# A minibinder at the tryptophan site of a DUF2887 protein

A tryptophan on a helix, with lysines and hydrophobic residues nearby, marks this site on a DUF2887 domain-containing protein from Cyanophyceae. A 73-residue minibinder meets it with two helices. All structures and binding effects described here are computed, not measured.

Target sequence: MKTDKWFYKLFLLQPGMLAELIPGVDAHWQFSYSAQVIKETEFDFDGIFTPVTDDPTVPIVFAEVQMQTEKNFYRRFFAEIFLYLKQYEVNRPWKGLLILPSRGYNVGAELPYRELLERRVTRLYLTDLRERQNLSPI

Starting binder: PPPTYVETFLMLLRQMWKIIAKENREKKKAKKAGDKKEVKRVERKANKKKEQADRDYDRALAEQKEYLARAAQ

Folding the sequences together gives this model.
């Protein structure tokens, strides 16, 4: 699936895109985009948004779209984040963005990650999002 | 006005999920029936729809870009 390419095309057209997706992200914060494969674990993200500024309050953002059921998704997702923070010696806050099909979508055990999910991760559910229904010219 | 860039992205993801969900349901039914030809047909149909959704995304982004360029004049 081409989710990293779709993130990248969106980012090129709207570099401030995260402010519309994640509460608390400032529209004026500037990011660079990358997608990384961590060979030793074969983990990857759909996007890693790294602040271009040295302002230590601006977070690095890890983004993933998961459209398949996955028994170990949260384990993999957080393992990838913490491995990245270690390997690149990241010394700034971080946030997660997860785009999932629905609230009932089984992506595995949540309990070990509850506080991280509540405090650091924005979960967007595609069934909760409304398409733009009235696109007529007005 | 056309959907914004973020709206277009989310609409694509929702469309993609609908395609994947339908593919999974049809493949499960075909596998339960032991119909290997139907499994392949379902996969090909889903892939065609995914490719179309990808092209529609590019077109929608281009349309929004053109709209914004005209609005800026």
């Amino acid at each position: 699936m081409k989710t990293d390419k779709w993130f990248y095309k969106l980012f090129l057209l709207q570099p401030g895109m995260l402010a519309e997706l994640i509460p608390g992200v400032d529209a004026h914060w500037q990011f660079s985009y990358s997608a990384q494969v961590i060979k030793e674990t074969e983990f990857d993200f759909d996007g890693i948004f790294t602040p271009v500024t040295d302002d230590p309050t601006v977070p690095i953002v890890f983004a993933e779209v998961q459209m398949q059921t996955e028994k170990n998704f949260y384990r993999r997702f957080f393992a990838e984040i913490f491995l990245y923070l270690k390997q690149y010696e990241v010394n700034r806050p971080w946030k997660g963005l997860l785009i999932l099909p629905s609230r009932g979508y089984n992506v595995g055990a949540e309990l070990p990650y509850r506080e991280l999910l509540e405090r650091r991760v924005t979960r967007l559910y595609l069934t909760d999002l409304r398409e733009r229904q009235n696109l007529s010219p007005i | 006005p056309p959907p914004t860039y973020v709206e277009t992205f989310l609409m694509l993801l929702r469309q993609m999920w609908k395609i994947i969900a339908k593919e999974n349901r049809e493949k499960k039914k075909a596998k339960k029936a032991g119909d290997k030809k139907e499994v392949k047909r379902v996969e090909r149909k889903a892939n065609k729809k995914k490719e179309q959704a990808d092209r529609d995304y590019d077109r929608a982004l281009a349309e929004q870009k053109e709209y914004l360029a005209r609005a800026a004049q």

That tryptophan is the target's Trp6. The binder's first helix covers it and the adjoining hydrophobic surface, while the second faces the target's Lys2, Trp6 and Lys9. Each trial mutates the best design so far and is compared with it.

## The rim and the hydrophobic patch

In what direction does glutamate 51 to aspartate move predicted binding? It stays about level. On the second helix, the glutamate has no steady target contact, and the shorter aspartate only grazes the target's Lys2. Glutamate stays.

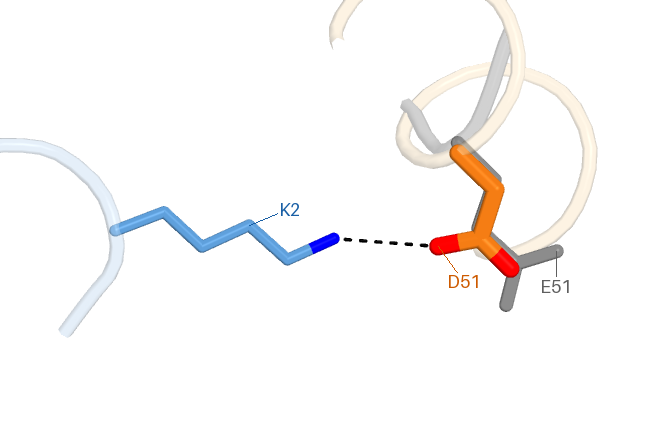
Glutamate 51 to aspartate near the target's Lys2, with the old side chain gray, the new one orange and target residues blue. Only one of the repeated predictions is pictured each time, with dashes for its possible hydrogen bonds; the discussion ignores those that don't recur across predictions.

What happens to modelled binding with leucine 10 to phenylalanine? Very little, so leucine remains. This first-helix leucine touches the target's Leu21 and Leu129, and the ring also reaches Ile99 and Leu126. The binder's Val6 and Leu13 lose contacts, which may offset that gain.

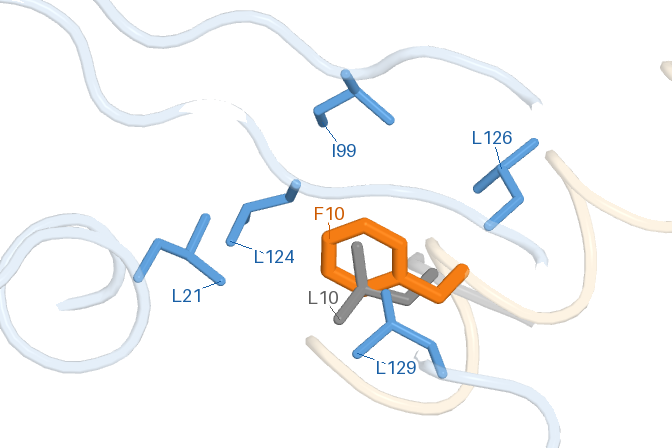
Leucine 10 to phenylalanine among the target's Leu21, Ile99, Leu126 and Leu129.

True or false: phenylalanine 9 to tryptophan with leucine 10 to glutamine weakens predicted binding? True, and the pair is dropped. The binder's Phe9 sits against the target's Trp6, Phe7, Leu10 and Ile99, but the variant cannot be placed reliably. Either extra bulk or a polar amide could disturb this hydrophobic patch.

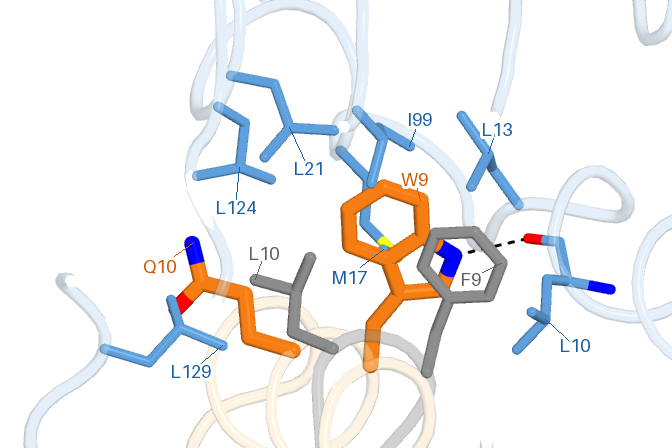
Phenylalanine 9 to tryptophan and leucine 10 to glutamine near the target's Leu10, Leu21, Ile99 and Leu129.

Is complex formation predicted to be favored or disfavored by leucine 61 to isoleucine? Neither, so leucine stays. Both isomers rest on the target's Leu13, suggesting that this second-helix contact tolerates either branching pattern.

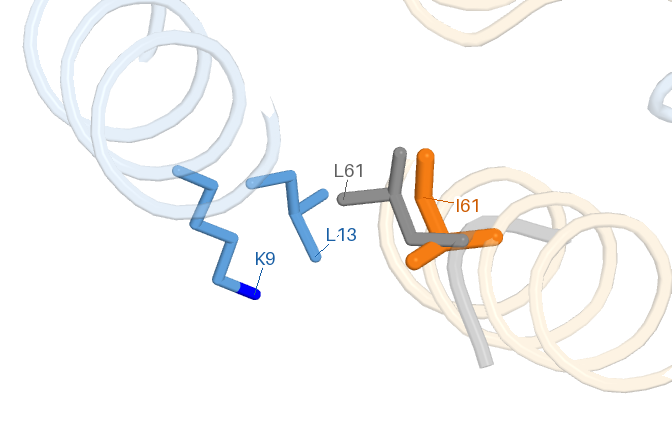
Leucine 61 to isoleucine beside the target's Lys9 and Leu13.

## Around the target's Trp6

Which way does leucine 12 to phenylalanine move computed binding? Hardly at all, and it is not kept. Either side chain lies against the target's Trp6 from the first helix. Elsewhere, the binder's Glu7 gains a contact with the target's Arg132, while its Asp54 loses a salt bridge to the target's Lys2.

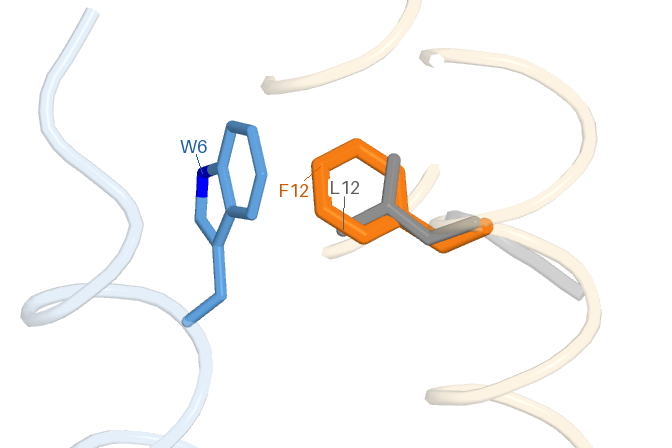
Leucine 12 to phenylalanine beside the target's Trp6.

What happens to predicted binding with leucine 12 to valine? It improves greatly, and valine is carried forward. It still touches the target's Trp6, and the binder's Asp54 now packs against the target's Lys2. A smaller side chain may let the helices settle better around the tryptophan, though the contacts do not explain so large a gain.

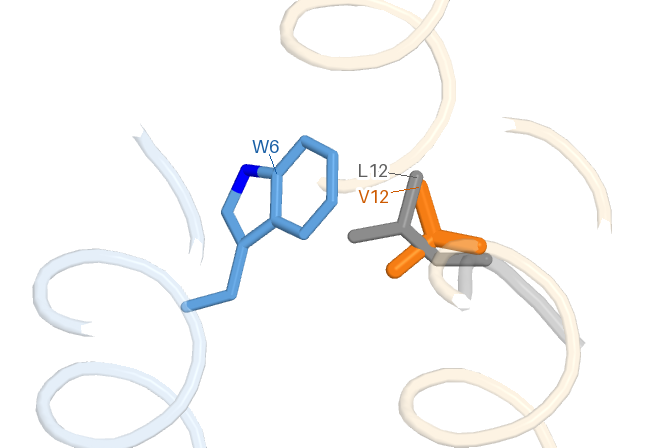
Leucine 12 to valine beside the target's Trp6.

True or false: phenylalanine 9 to isoleucine with aspartate 58 to glutamine weakens modelled binding? True, by a wide margin, and both are discarded. The pair removes a well-packed ring and the charge that pairs with the target's Lys9. No dependable bound structure emerges, and either loss could be responsible.

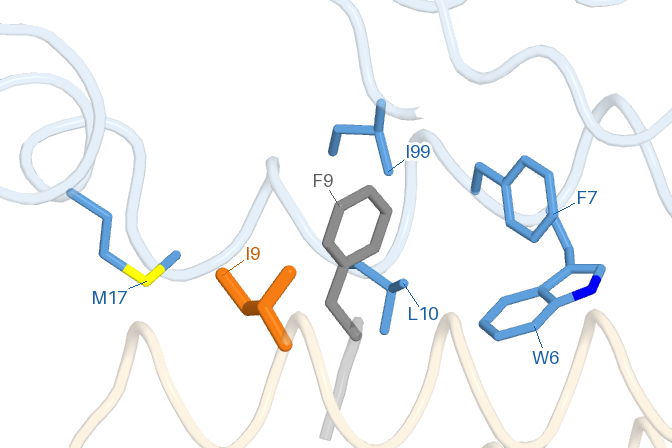
Phenylalanine 9 to isoleucine among the target's Trp6, Phe7, Leu10 and Ile99.

## The middle of the first helix

Do the predictions favor or disfavor the complex after arginine 14 to tyrosine? Neither, and arginine stays. Arginine touches the target's Leu129, whereas tyrosine meets its Leu126, Arg130 and Leu135 and hydrogen-bonds to Arg130. A wider footprint need not bring stronger predicted binding.

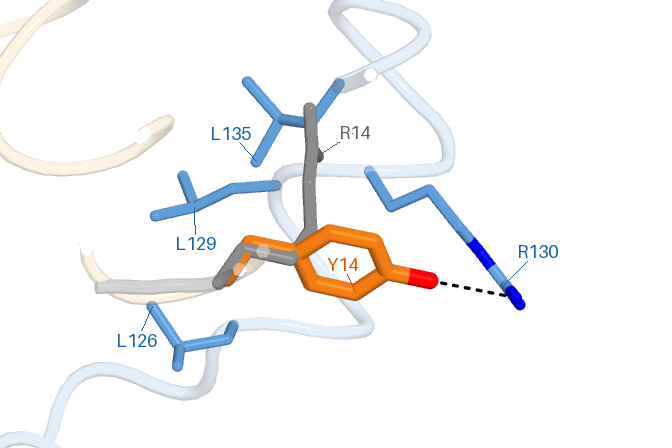
Arginine 14 to tyrosine near the target's Leu126, Leu129, Arg130 and Leu135.

In what direction do methionine 11 to glutamate and methionine 16 to leucine move predicted binding? Upward, and both join the best design so far. Position 11 has no steady target contact before or after. Leucine keeps methionine's contacts with the target's Trp6 and Met67 and adds Met1. A less flexible hydrophobic side chain may fit better there, and glutamate may suit an exposed position, but their effects cannot be separated.

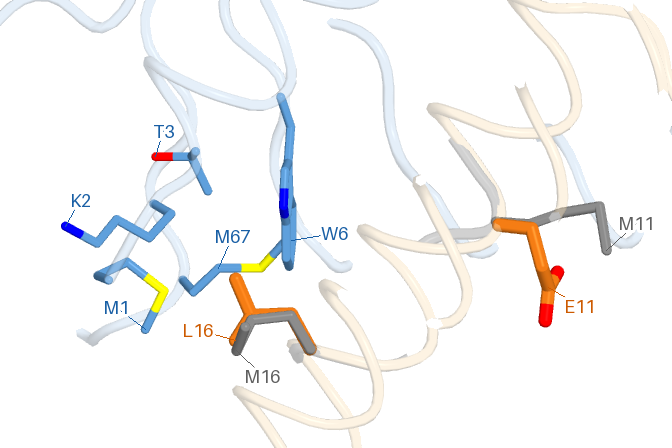
Methionine 16 to leucine and methionine 11 to glutamate, with the target's Met1, Trp6 and Met67.

## The packing faces of both helices

What happens to computed binding with alanine 53 to isoleucine? It weakens, so alanine stays. This second-helix alanine only brushes the target's Trp6, while isoleucine presses against it. The added bulk may crowd the tryptophan, and the binder's Arg14 also loses touch with the target's Leu126.

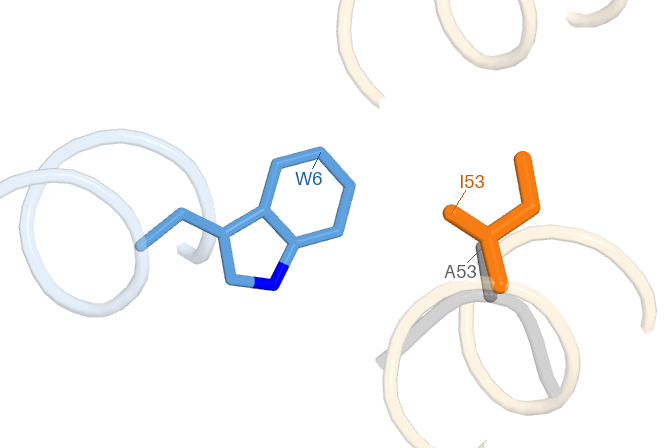
Alanine 53 to isoleucine beside the target's Trp6.

True or false: valine 6 to threonine with leucine 10 to lysine weakens predicted binding? True, severely, and neither is kept. The valine touches the target's Glu20 and Leu21, and the leucine its Leu129, but the variant's placement is uncertain. A hydroxyl and a charge probably suit this largely nonpolar surface poorly, though neither is tested alone.

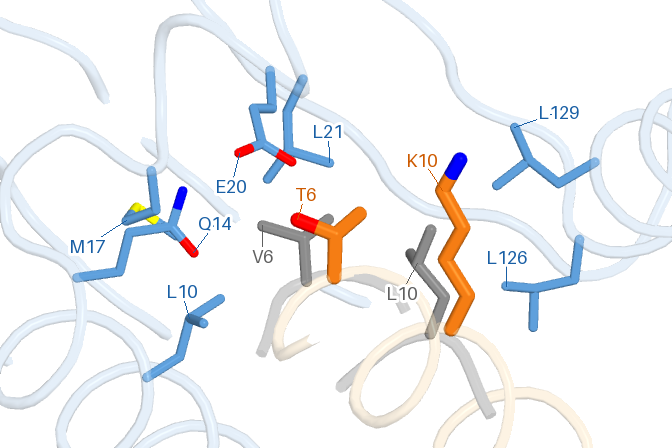
Valine 6 to threonine and leucine 10 to lysine, overlaid on the earlier design's pose, near the target's Glu20, Leu21 and Leu129.

Is the modelled complex favored or disfavored by tyrosine 57 to phenylalanine? Favored, and phenylalanine is carried forward. The second-helix ring still lies against the target's Trp6 and Lys9, but the hydrogen bond to the Trp6 backbone is gone. The binder's Asp54 gains a salt bridge to that lysine. Perhaps the hydroxyl's bond does not repay the cost of taking it out of water.

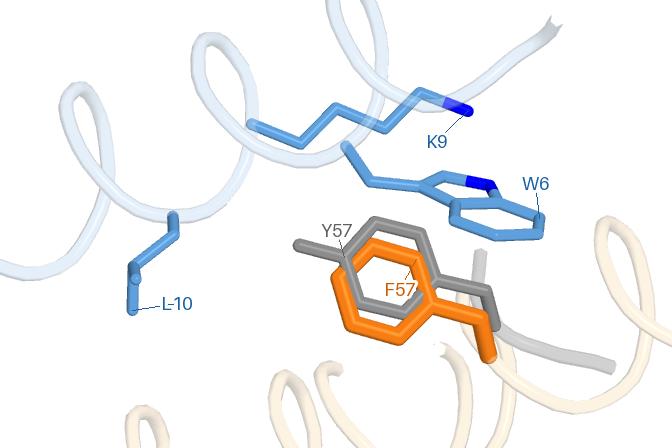
Tyrosine 57 to phenylalanine beside the target's Trp6, Lys9 and Leu10.

Which way does phenylalanine 9 to methionine move predicted binding? Sharply downward, so the ring stays. Methionine still reaches the target's Phe7 and Leu10 but loses Trp6 and Ile99. Hydrophobicity alone seems insufficient, and a need for phenylalanine's shape would also fit the paired trials with tryptophan and isoleucine.

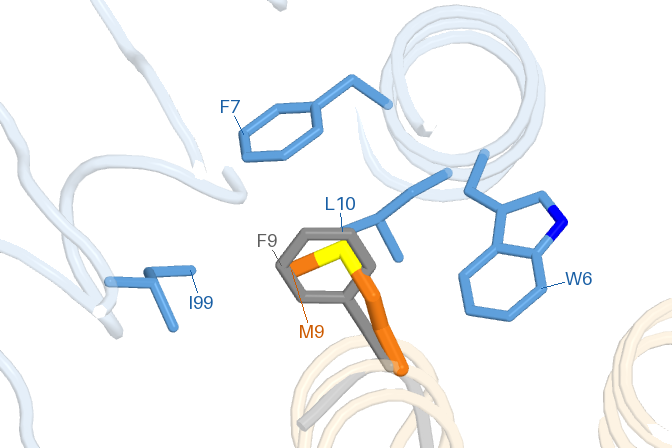
Phenylalanine 9 to methionine among the target's Trp6, Phe7, Leu10 and Ile99.

## The target's lysines and their neighbors

What happens to modelled binding with leucine 16 to isoleucine and lysine 50 to aspartate? It becomes much weaker, and the pair is dropped. Isoleucine keeps the target's Trp6 but loses Met67, while either residue at second-helix position 50 only skims the target's Lys2. Lost packing is a plausible cause, but the charge reversal may also matter.

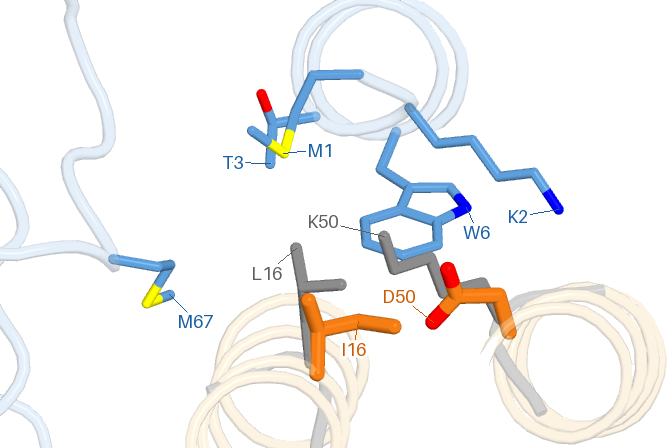
Leucine 16 to isoleucine and lysine 50 to aspartate near the target's Lys2, Trp6 and Met67.

True or false: glutamate 11 to isoleucine with aspartate 58 to asparagine weakens computed binding? True, greatly, so neither is kept. Isoleucine adds only glancing contact with the target's Leu129 and Gln133. Asparagine replaces the salt bridge to the target's Lys9 with a hydrogen bond, and the binder's Asp54 loses its bridge there too. That suggests charge pairing matters, although position 11 may contribute.

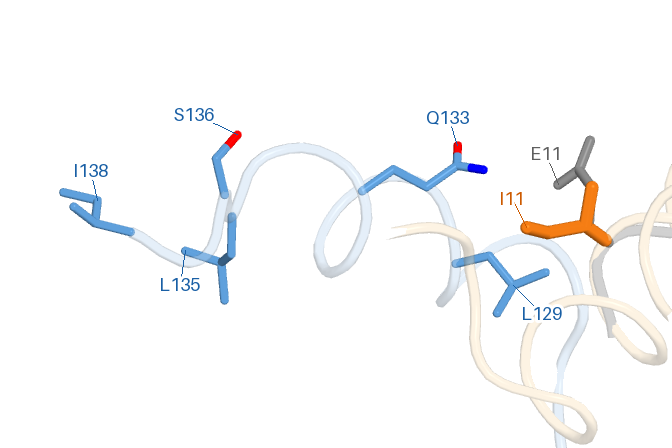
Glutamate 11 to isoleucine near the target's Leu129, Gln133 and Leu135.

Is complex formation expected to be favored or disfavored by phenylalanine 57 to valine? Strongly disfavored, and phenylalanine stays. Valine touches the target's Trp6 but no longer its Lys9, which also loses the salt bridge from the binder's Asp54. A ring seems necessary to span both target residues, as tyrosine and phenylalanine do.

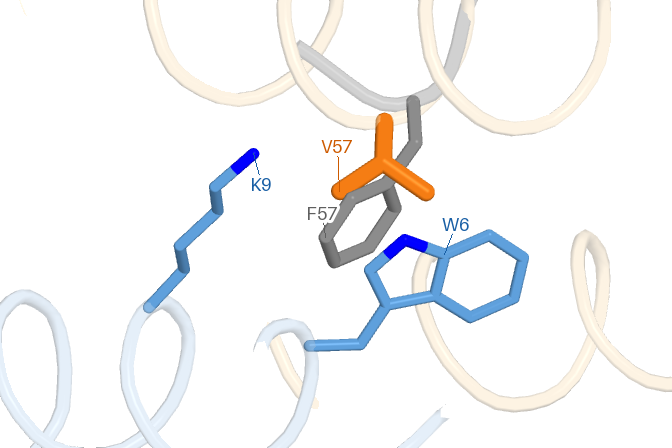
Phenylalanine 57 to valine beside the target's Trp6 and Lys9.

## The whole interface

Which design comes out best? It combines leucine 12 to valine, methionine 11 to glutamate, methionine 16 to leucine and tyrosine 57 to phenylalanine. It is predicted to bind far better than the start, with a confidently modelled interface.

Final binder: PPPTYVETFLEVLRQLWKIIAKENREKKKAKKAGDKKEVKRVERKANKKKEQADRDFDRALAEQKEYLARAAQ

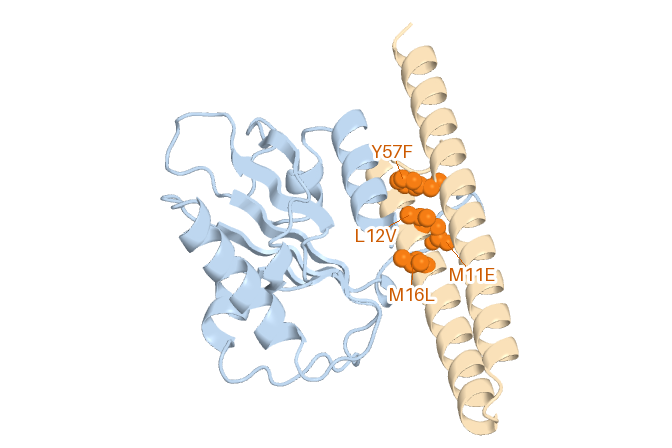
The final complex, with the target pale blue, the binder pale orange and side chains that differ from the start as orange spheres.

What does this target want from a binder? The predictions favor a closely fitted hydrophobic surround for its Trp6: phenylalanine at binder positions 9 and 57, valine at 12, alanine at 53 and, on evidence from paired mutations, leucine at 16. The binder's Leu13 and Trp17, never varied, extend the packing to the target's Met67.

Paired trials also suggest keeping binder positions 6 and 10 nonpolar and position 58 acidic, so that it joins Asp54 at the target's Lys9. The predictions argue against giving up either phenylalanine ring, adding bulk at 53, or putting polar groups on the hydrophobic patch.